User: My target is a DUF4240 domain-containing protein from Gammaproteobacteria: MDFFEFWNICLAMGLAKHPDDLDVLGELYHHLQKPIDSEFEFGLPPGPFFGALKTAKIVLCYANPSRDAKTAEVVASQELKDKLFAQLDGLQSYPYQIPGWDKWFKPVANSLFDGNCELASKHICVFNLVPYASTNMDQVQSFATSLPSVWAAQEYLRRTLIPQALREEILLVMCRSSQLWGLQTPHGSANIVINKTRVGFTDETKKRIKAWRNSMNLN
The starting minibinder is: MVKEIIIKENGYTVTIFAYFDEKDPDKVINYAIMIKKPTGKLYHMYAKDYETLESIIELLKKYKVIN

Predicted structure:
Amino acid sequence: MDFFEFWNICLAMGLAKHPDDLDVLGELYHHLQKPIDSEFEFGLPPGPFFGALKTAKIVLCYANPSRDAKTAEVVASQELKDKLFAQLDGLQSYPYQIPGWDKWFKPVANSLFDGNCELASKHICVFNLVPYASTNMDQVQSFATSLPSVWAAQEYLRRTLIPQALREEILLVMCRSSQLWGLQTPHGSANIVINKTRVGFTDETKKRIKAWRNSMNLN
Amino acid sequence: MVKEIIIKENGYTVTIFAYFDEKDPDKVINYAIMIKKPTGKLYHMYAKDYETLESIIELLKKYKVIN
Repeated sequence: MDFFEFWNICLAMGLAKHPDDLDVLGELYHHLQKPIDSEFEFGLPPGPFFGALKTAKIVLCYANPSRDAKTAEVVASQELKDKLFAQLDGLQSYPYQIPGWDKWFKPVANSLFDGNCELASKHICVFNLVPYASTNMDQVQSFATSLPSVWAAQEYLRRTLIPQALREEILLVMCRSSQLWGLQTPHGSANIVINKTRVGFTDETKKRIKAWRNSMNLN
Repeated sequence: MVKEIIIKENGYTVTIFAYFDEKDPDKVINYAIMIKKPTGKLYHMYAKDYETLESIIELLKKYKVIN
């Protein structure tokens, strides 16, 4: 099944959980002996990616969306949730104007795109392995990687994104989850970058992204 | 370029990707192997060359993941 077709049900029906994930999410609840919504924020739309995954030239891979102090504000707003659901078609720019998303994205745009958030939002896509937001993944990590949605993301990485990077069509950056994604080496490609830091980007990673931006004329 | 083979045997799904050099389509850069267990758990590994891939395939046959 096409990756965007897989997510279309959540876009079309406004579903916070992908239907294929329900059985595994139920088993994770039994594993934890507590409600699954204590670990994942299902008041948010699923976030398998943020940005135009179909057309973006810079793809930044993470473990899952973060939950933070702004999450409750977004959960309380149907308008903001509708903007996040719209992301699932793979054609919307990074949603840098949403509370929480702006806090992360503005420093990224300052560092990599001279502060031009609108331009950066067209070319940067965040790709998440696990589509459900949490504070951390520590207790759910090994079980959550068995979700059908996680399998779909792993297949898209390997079937589409890695070949695109090898053909020099995108820059693919493994940010905080290279072990979970199973992509810990560049595979001999200058277009696959392993960002070896817990927070932000190393100087080497920033330099490579800026060089890529220039070579692809992303202005 | 990527080519893939999907093997569904013994309740497992084993997907093997071969990644080829864009300038030399006969040169394999490496392989990725994804294994879905009957329980739904995912396991993945890389092989740098065909010899390593053959060793992984033999191991998978030994443990009856594939025939």
Where is the site?

Expert: It centres on a helical stretch of the target, from Trp151 to Arg167, and a loop carrying Leu183 and His187. Structures and binding effects here are predictions, not measurements, and may be mistaken. The starting binder has no reliable pose. Each mutant builds on the best design so far, the template.

User: Is binding lost with Glu4Trp/Asn30Ser?

Expert: Yes, predicted binding declines. These mutations enlarge a side chain on strand 1 and shorten one on strand 3, but neither design docks convincingly, so contacts offer no explanation.

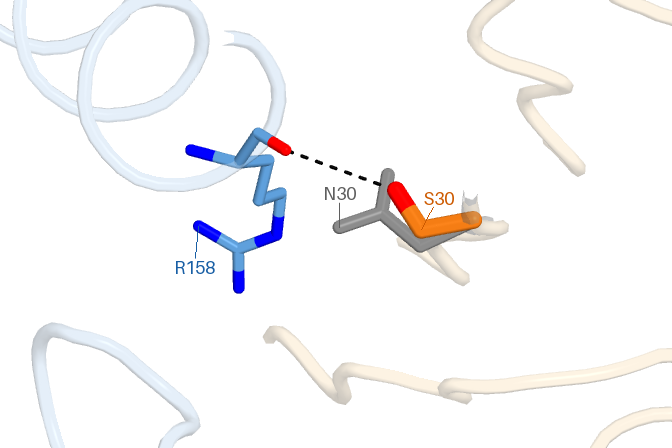
Asn30Ser near target Arg158, with the old binder overlaid on the new pose: old side chain gray, new orange, target blue. Throughout, dashed lines are the polar contacts of just the one model drawn; a bond that most other predictions lack is treated as absent in the text.

User: Should Val2Ala go into affinity maturation?

Expert: No; it is predicted to undermine binding. It trims a hydrophobic side chain on strand 1, and placement remains uncertain.

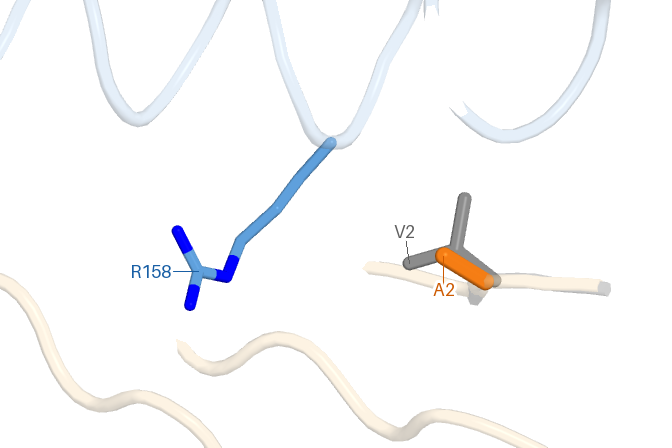
Val2Ala near target Arg158, with the old binder overlaid on the new pose.

User: Would you expect Phe17Asp to destabilise the complex?

Expert: Yes, destabilisation is expected. A charge replaces an aromatic ring on strand 2, again without a dependable pose to interpret.

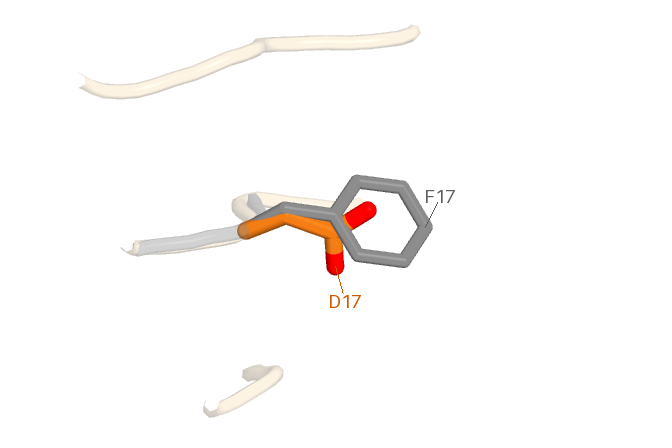
Phe17Asp, with the old binder overlaid on the new pose.

User: How does Val2Leu/Asn30Phe change binding?

Expert: It greatly boosts predicted binding and becomes the template. A defined pose appears: binder Leu2 rests against target Arg159 and Pro163, and binder Phe30 against target Leu166 and His187. Both probably bury more nonpolar surface, though this mutant cannot separate their contributions.

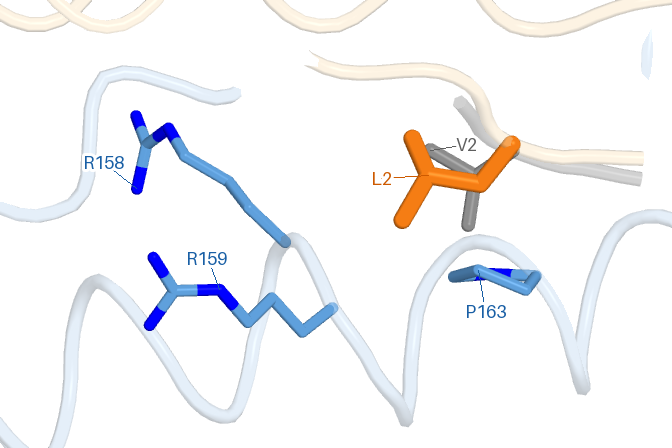
Val2Leu beside target Arg158, Arg159 and Pro163.

User: Up, down, or flat: binding after Phe30Trp?

Expert: Down, as modelled. The larger ring keeps target His187 but trades Leu166 for Ile162. Binder Ile29 also loses target Leu166, suggesting that the bulk disturbs neighbouring packing.

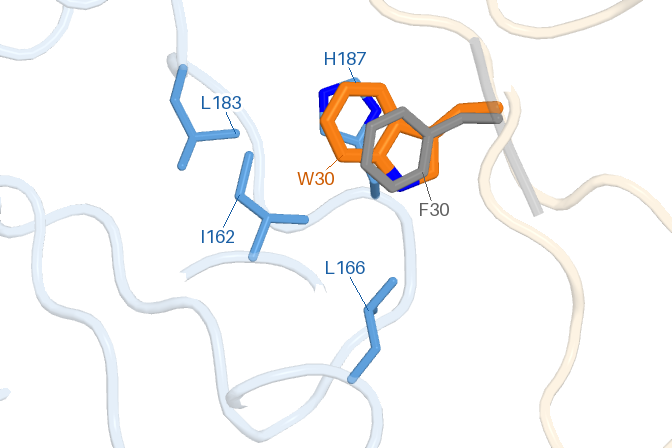
Phe30Trp among target Ile162, Leu166, Leu183 and His187.

User: Would Lys36Arg loosen the binder's hold?

Expert: No, the predicted hold tightens, and the template takes this mutation. Both side chains reach target Trp151 from strand 3; arginine's flat guanidinium group may lie better against that ring.

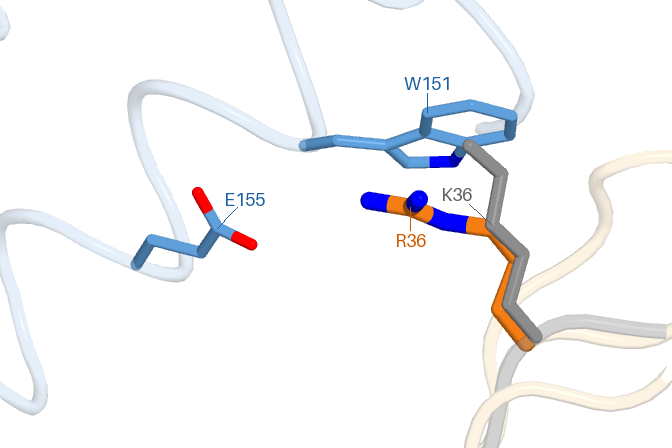
Lys36Arg beside target Trp151 and Glu155.

User: Is binding lost with Phe30Asn?

Expert: Yes, predicted binding declines sharply. Asparagine still touches target His187 and adds a hydrogen bond, but binder Glu4 loses target Arg159, and binder His44 loses target Gln154 and Arg158. The phenyl ring may help seat the whole sheet.

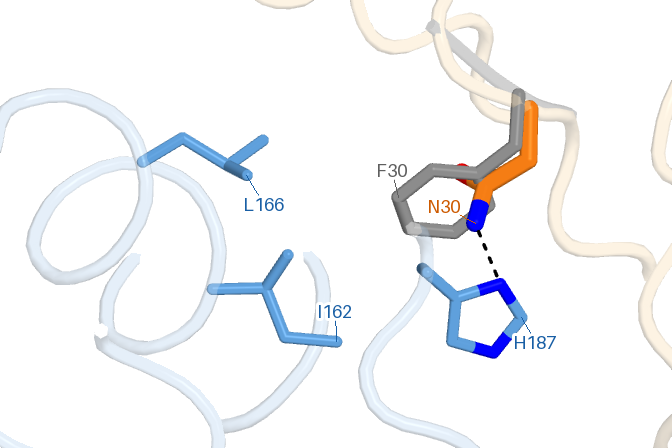
Phe30Asn beside target Ile162, Leu166 and His187.

User: Should Phe30Ser be carried forward?

Expert: No; it is expected to weaken binding. Serine also hydrogen-bonds to target His187, while binder Glu4 and His44 again lose contacts. A polar bond seems a poor substitute for the ring.

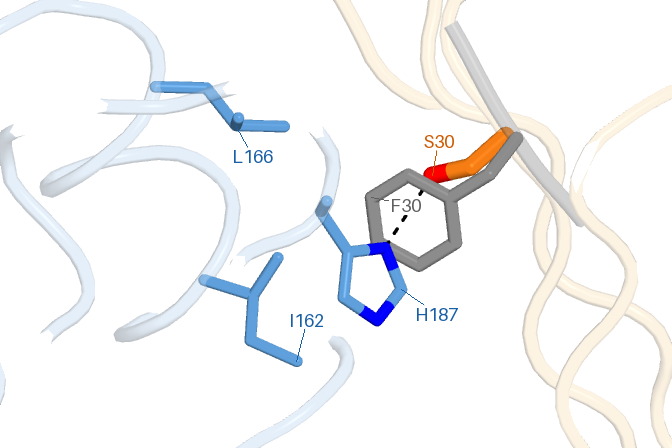
Phe30Ser beside target Ile162, Leu166 and His187.

User: Would Phe17Ser/Tyr19Met destabilise the complex?

Expert: Yes, severely in the prediction, leaving no reliable pose. On the template's strand 2, Phe17 contacts target Arg158 and Arg159. Binder Tyr19 hydrogen-bonds to the backbone of target Arg158 and covers Ile162, Pro163 and Leu166. Methionine lacks that hydroxyl and serine offers little packing surface, so either could be responsible.

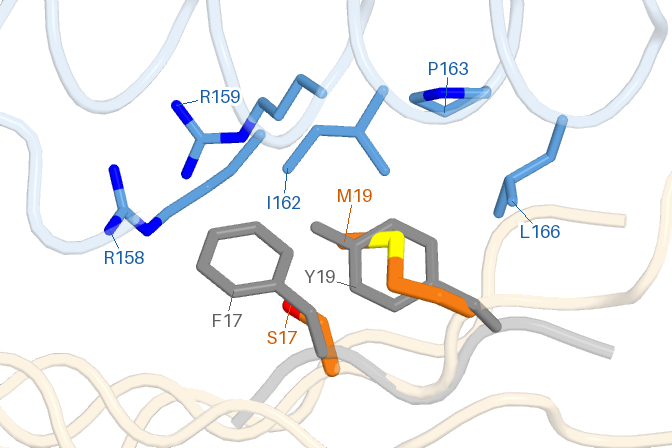
Phe17Ser/Tyr19Met overlaid on the earlier pose, near target Arg158, Arg159, Ile162, Pro163 and Leu166.

User: Explain briefly how Met34Leu changes binding.

Expert: It boosts computed binding and joins the template. On strand 3, leucine keeps target Gln154 and Arg158 and adds Glu155. The binder shifts: its Leu42 leaves target Trp151 and Gln154, while its Phe30 gains target Ile162 and Leu183. The benefit may come partly from seating that ring better.

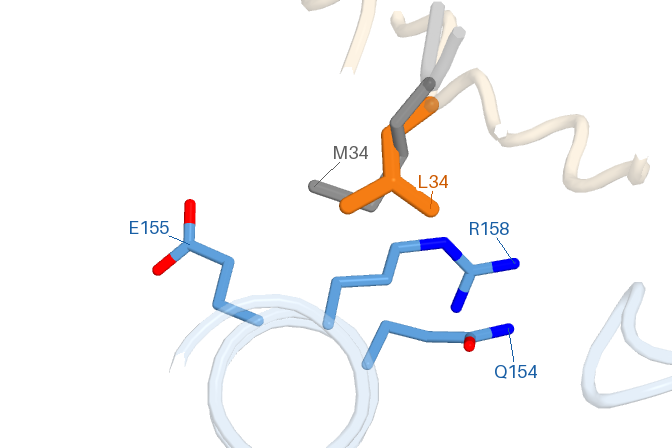
Met34Leu beside target Gln154, Glu155 and Arg158.

User: Up, down, or flat after Leu42Ile?

Expert: Predicted binding is flat, so the template stays. On strand 4, leucine touches target Val24, Glu27 and Phe143, whereas isoleucine touches Glu27 and His31. Binder Lys41 loses its salt bridge to target Glu27, apparently at little cost.

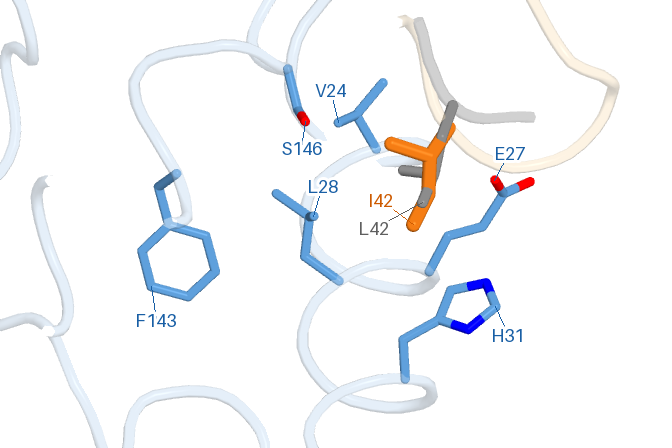
Leu42Ile near target Val24, Glu27, His31 and Phe143.

User: Would you expect Ala32Gln to loosen the hold?

Expert: Yes, the modelled hold loosens greatly, and the pose becomes uncertain. This strand 3 alanine only grazes target Arg158; there may be no room for a longer, polar side chain.

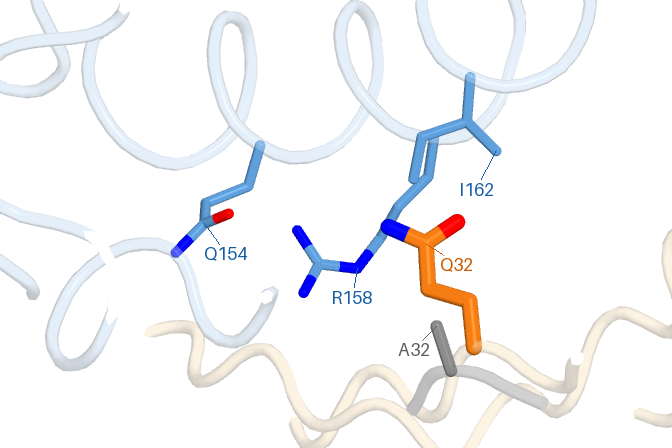
Ala32Gln overlaid on the earlier pose, near target Gln154, Arg158 and Ile162.

User: Is binding lost with Leu2Val?

Expert: Yes, predicted binding falls steeply. The shorter valine touches target Pro163 instead of Arg159, the pose shifts, and binder Phe30 loses target Ile162 and Leu183. Leucine's reach seems to keep the sheet aligned.

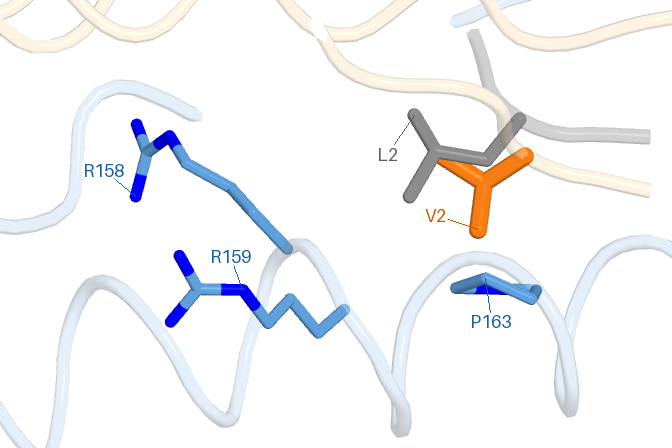
Leu2Val beside target Arg158, Arg159 and Pro163.

User: Should Tyr50Ala go into affinity maturation?

Expert: Optional; predicted binding is about the same, and the template stays. Either side chain only brushes target His187 from strand 4, so the ring appears dispensable.

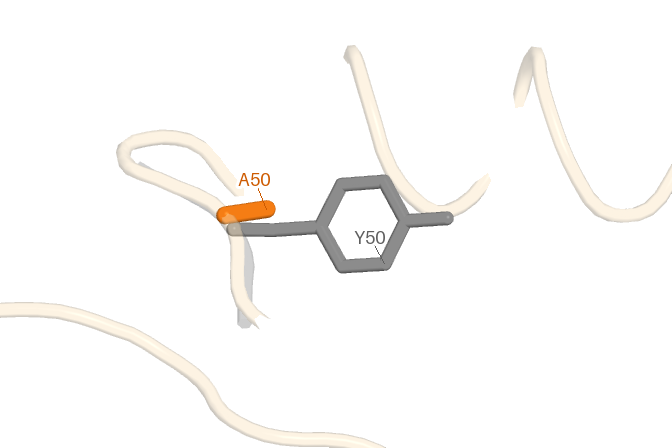
Tyr50Ala in close-up.

User: Would Ala32Gln/Leu42Ile destabilise the complex?

Expert: Yes, strong destabilisation is predicted, with no trustworthy pose. Glutamine is the likely cause, perhaps by crowding target Arg158: alone it is similarly damaging, whereas Leu42Ile alone is neutral.

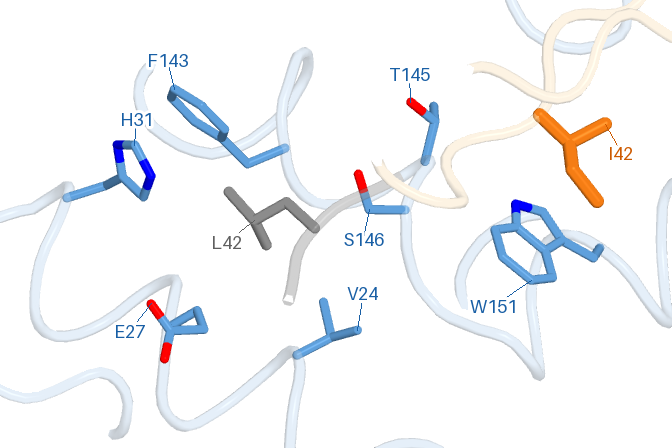
Leu42Ile overlaid on the earlier pose, near target Val24, Glu27 and Phe143.

User: What does Lys48Asp do to binding?

Expert: It leaves computed binding roughly as is, and isn't kept. The strand 4 lysine skims target Arg158, Gly182 and Gln184. Aspartate hydrogen-bonds to Gln184, but binder Ile29 loses target His187, possibly offsetting that gain.

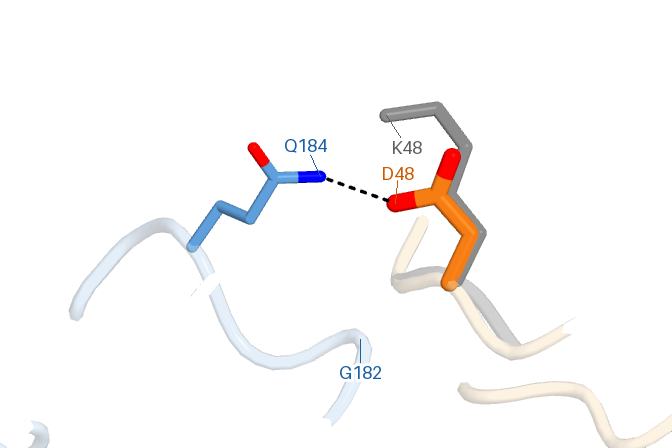
Lys48Asp beside target Gly182 and Gln184.

User: Up, down, or flat after Leu2Val/Ala32Gln?

Expert: Far down in the prediction, without a credible pose. Each mutation is harmful alone, and shortening the side chain at target Arg159 evidently doesn't compensate for lengthening the one near Arg158.

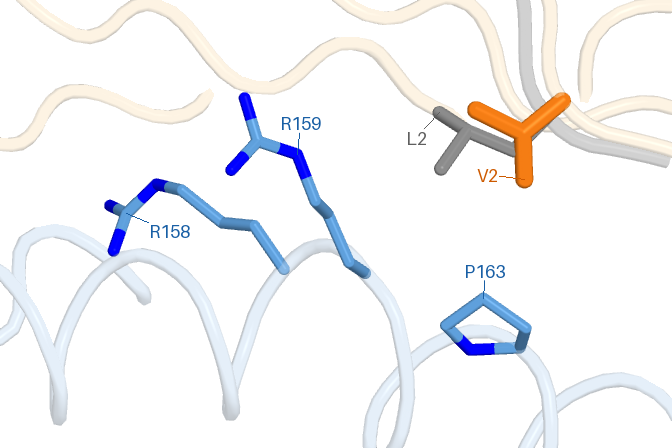
Leu2Val overlaid on the earlier pose, near target Arg158, Arg159 and Pro163.

User: Would Phe30Asn loosen the hold now that the template carries Leu34?

Expert: Yes, the predicted hold loosens greatly. Binder Phe30 now contacts target Ile162, Leu166, Leu183, His187 and Ile192. Asparagine retains only His187, with a hydrogen bond, and the pose shifts. A small amide probably cannot fill this largely hydrophobic patch.

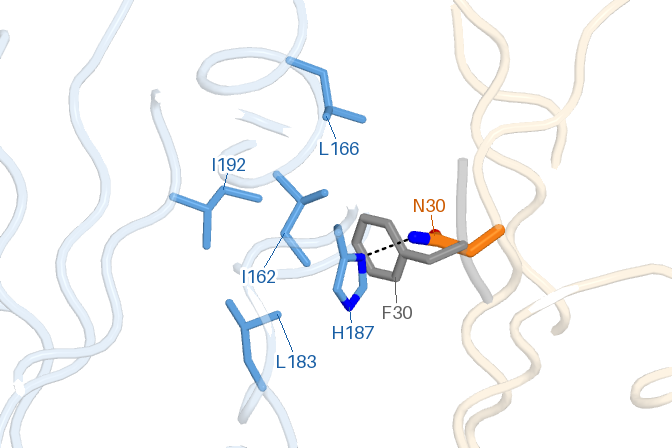
Phe30Asn among target Ile162, Leu166, Leu183, His187 and Ile192.

User: Which design is best overall?

Expert: The one carrying Val2Leu/Asn30Phe/Met34Leu/Lys36Arg, predicted to bind far better than the start, with a confident interface: MLKEIIIKENGYTVTIFAYFDEKDPDKVIFYAILIRKPTGKLYHMYAKDYETLESIIELLKKYKVIN

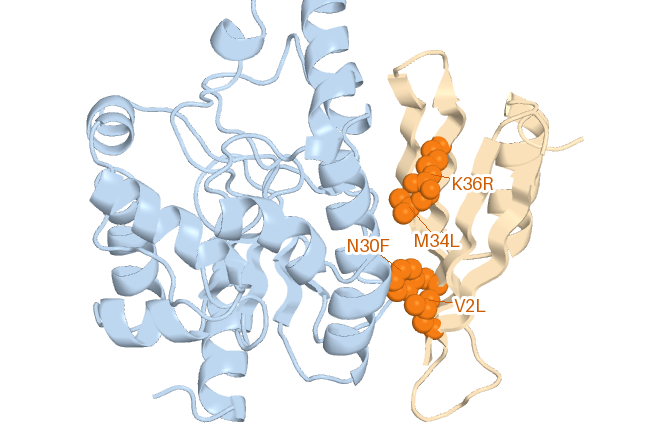
The final complex, target pale blue and binder pale orange, with mutated side chains as orange spheres.

User: What does this target want from a binder?

Expert: The predictions favor a sheet presenting well-fitted hydrophobic side chains: phenylalanine at binder position 30 for the patch around target Leu166 and Leu183, leucine at 2 against target Arg159, and leucine at 34 against target Gln154, Glu155 and Arg158. Arginine at 36 is preferred to lysine beside target Trp151.

They also favor keeping the binder's aromatic Phe17 and Tyr19, whose separate contributions are unresolved. Binder Asp49 hydrogen-bonds along the target loop from Gly182 to His187, though no mutant tests it. Binder positions 42, 48 and 50 tolerate the substitutions tried.

The changes to avoid in the binder are small polar residues or tryptophan at 30, shorter side chains at 2, glutamine at 32, and losing both rings at 17 and 19. At position 30 especially, the predictions favor hydrophobic fit over an added hydrogen bond.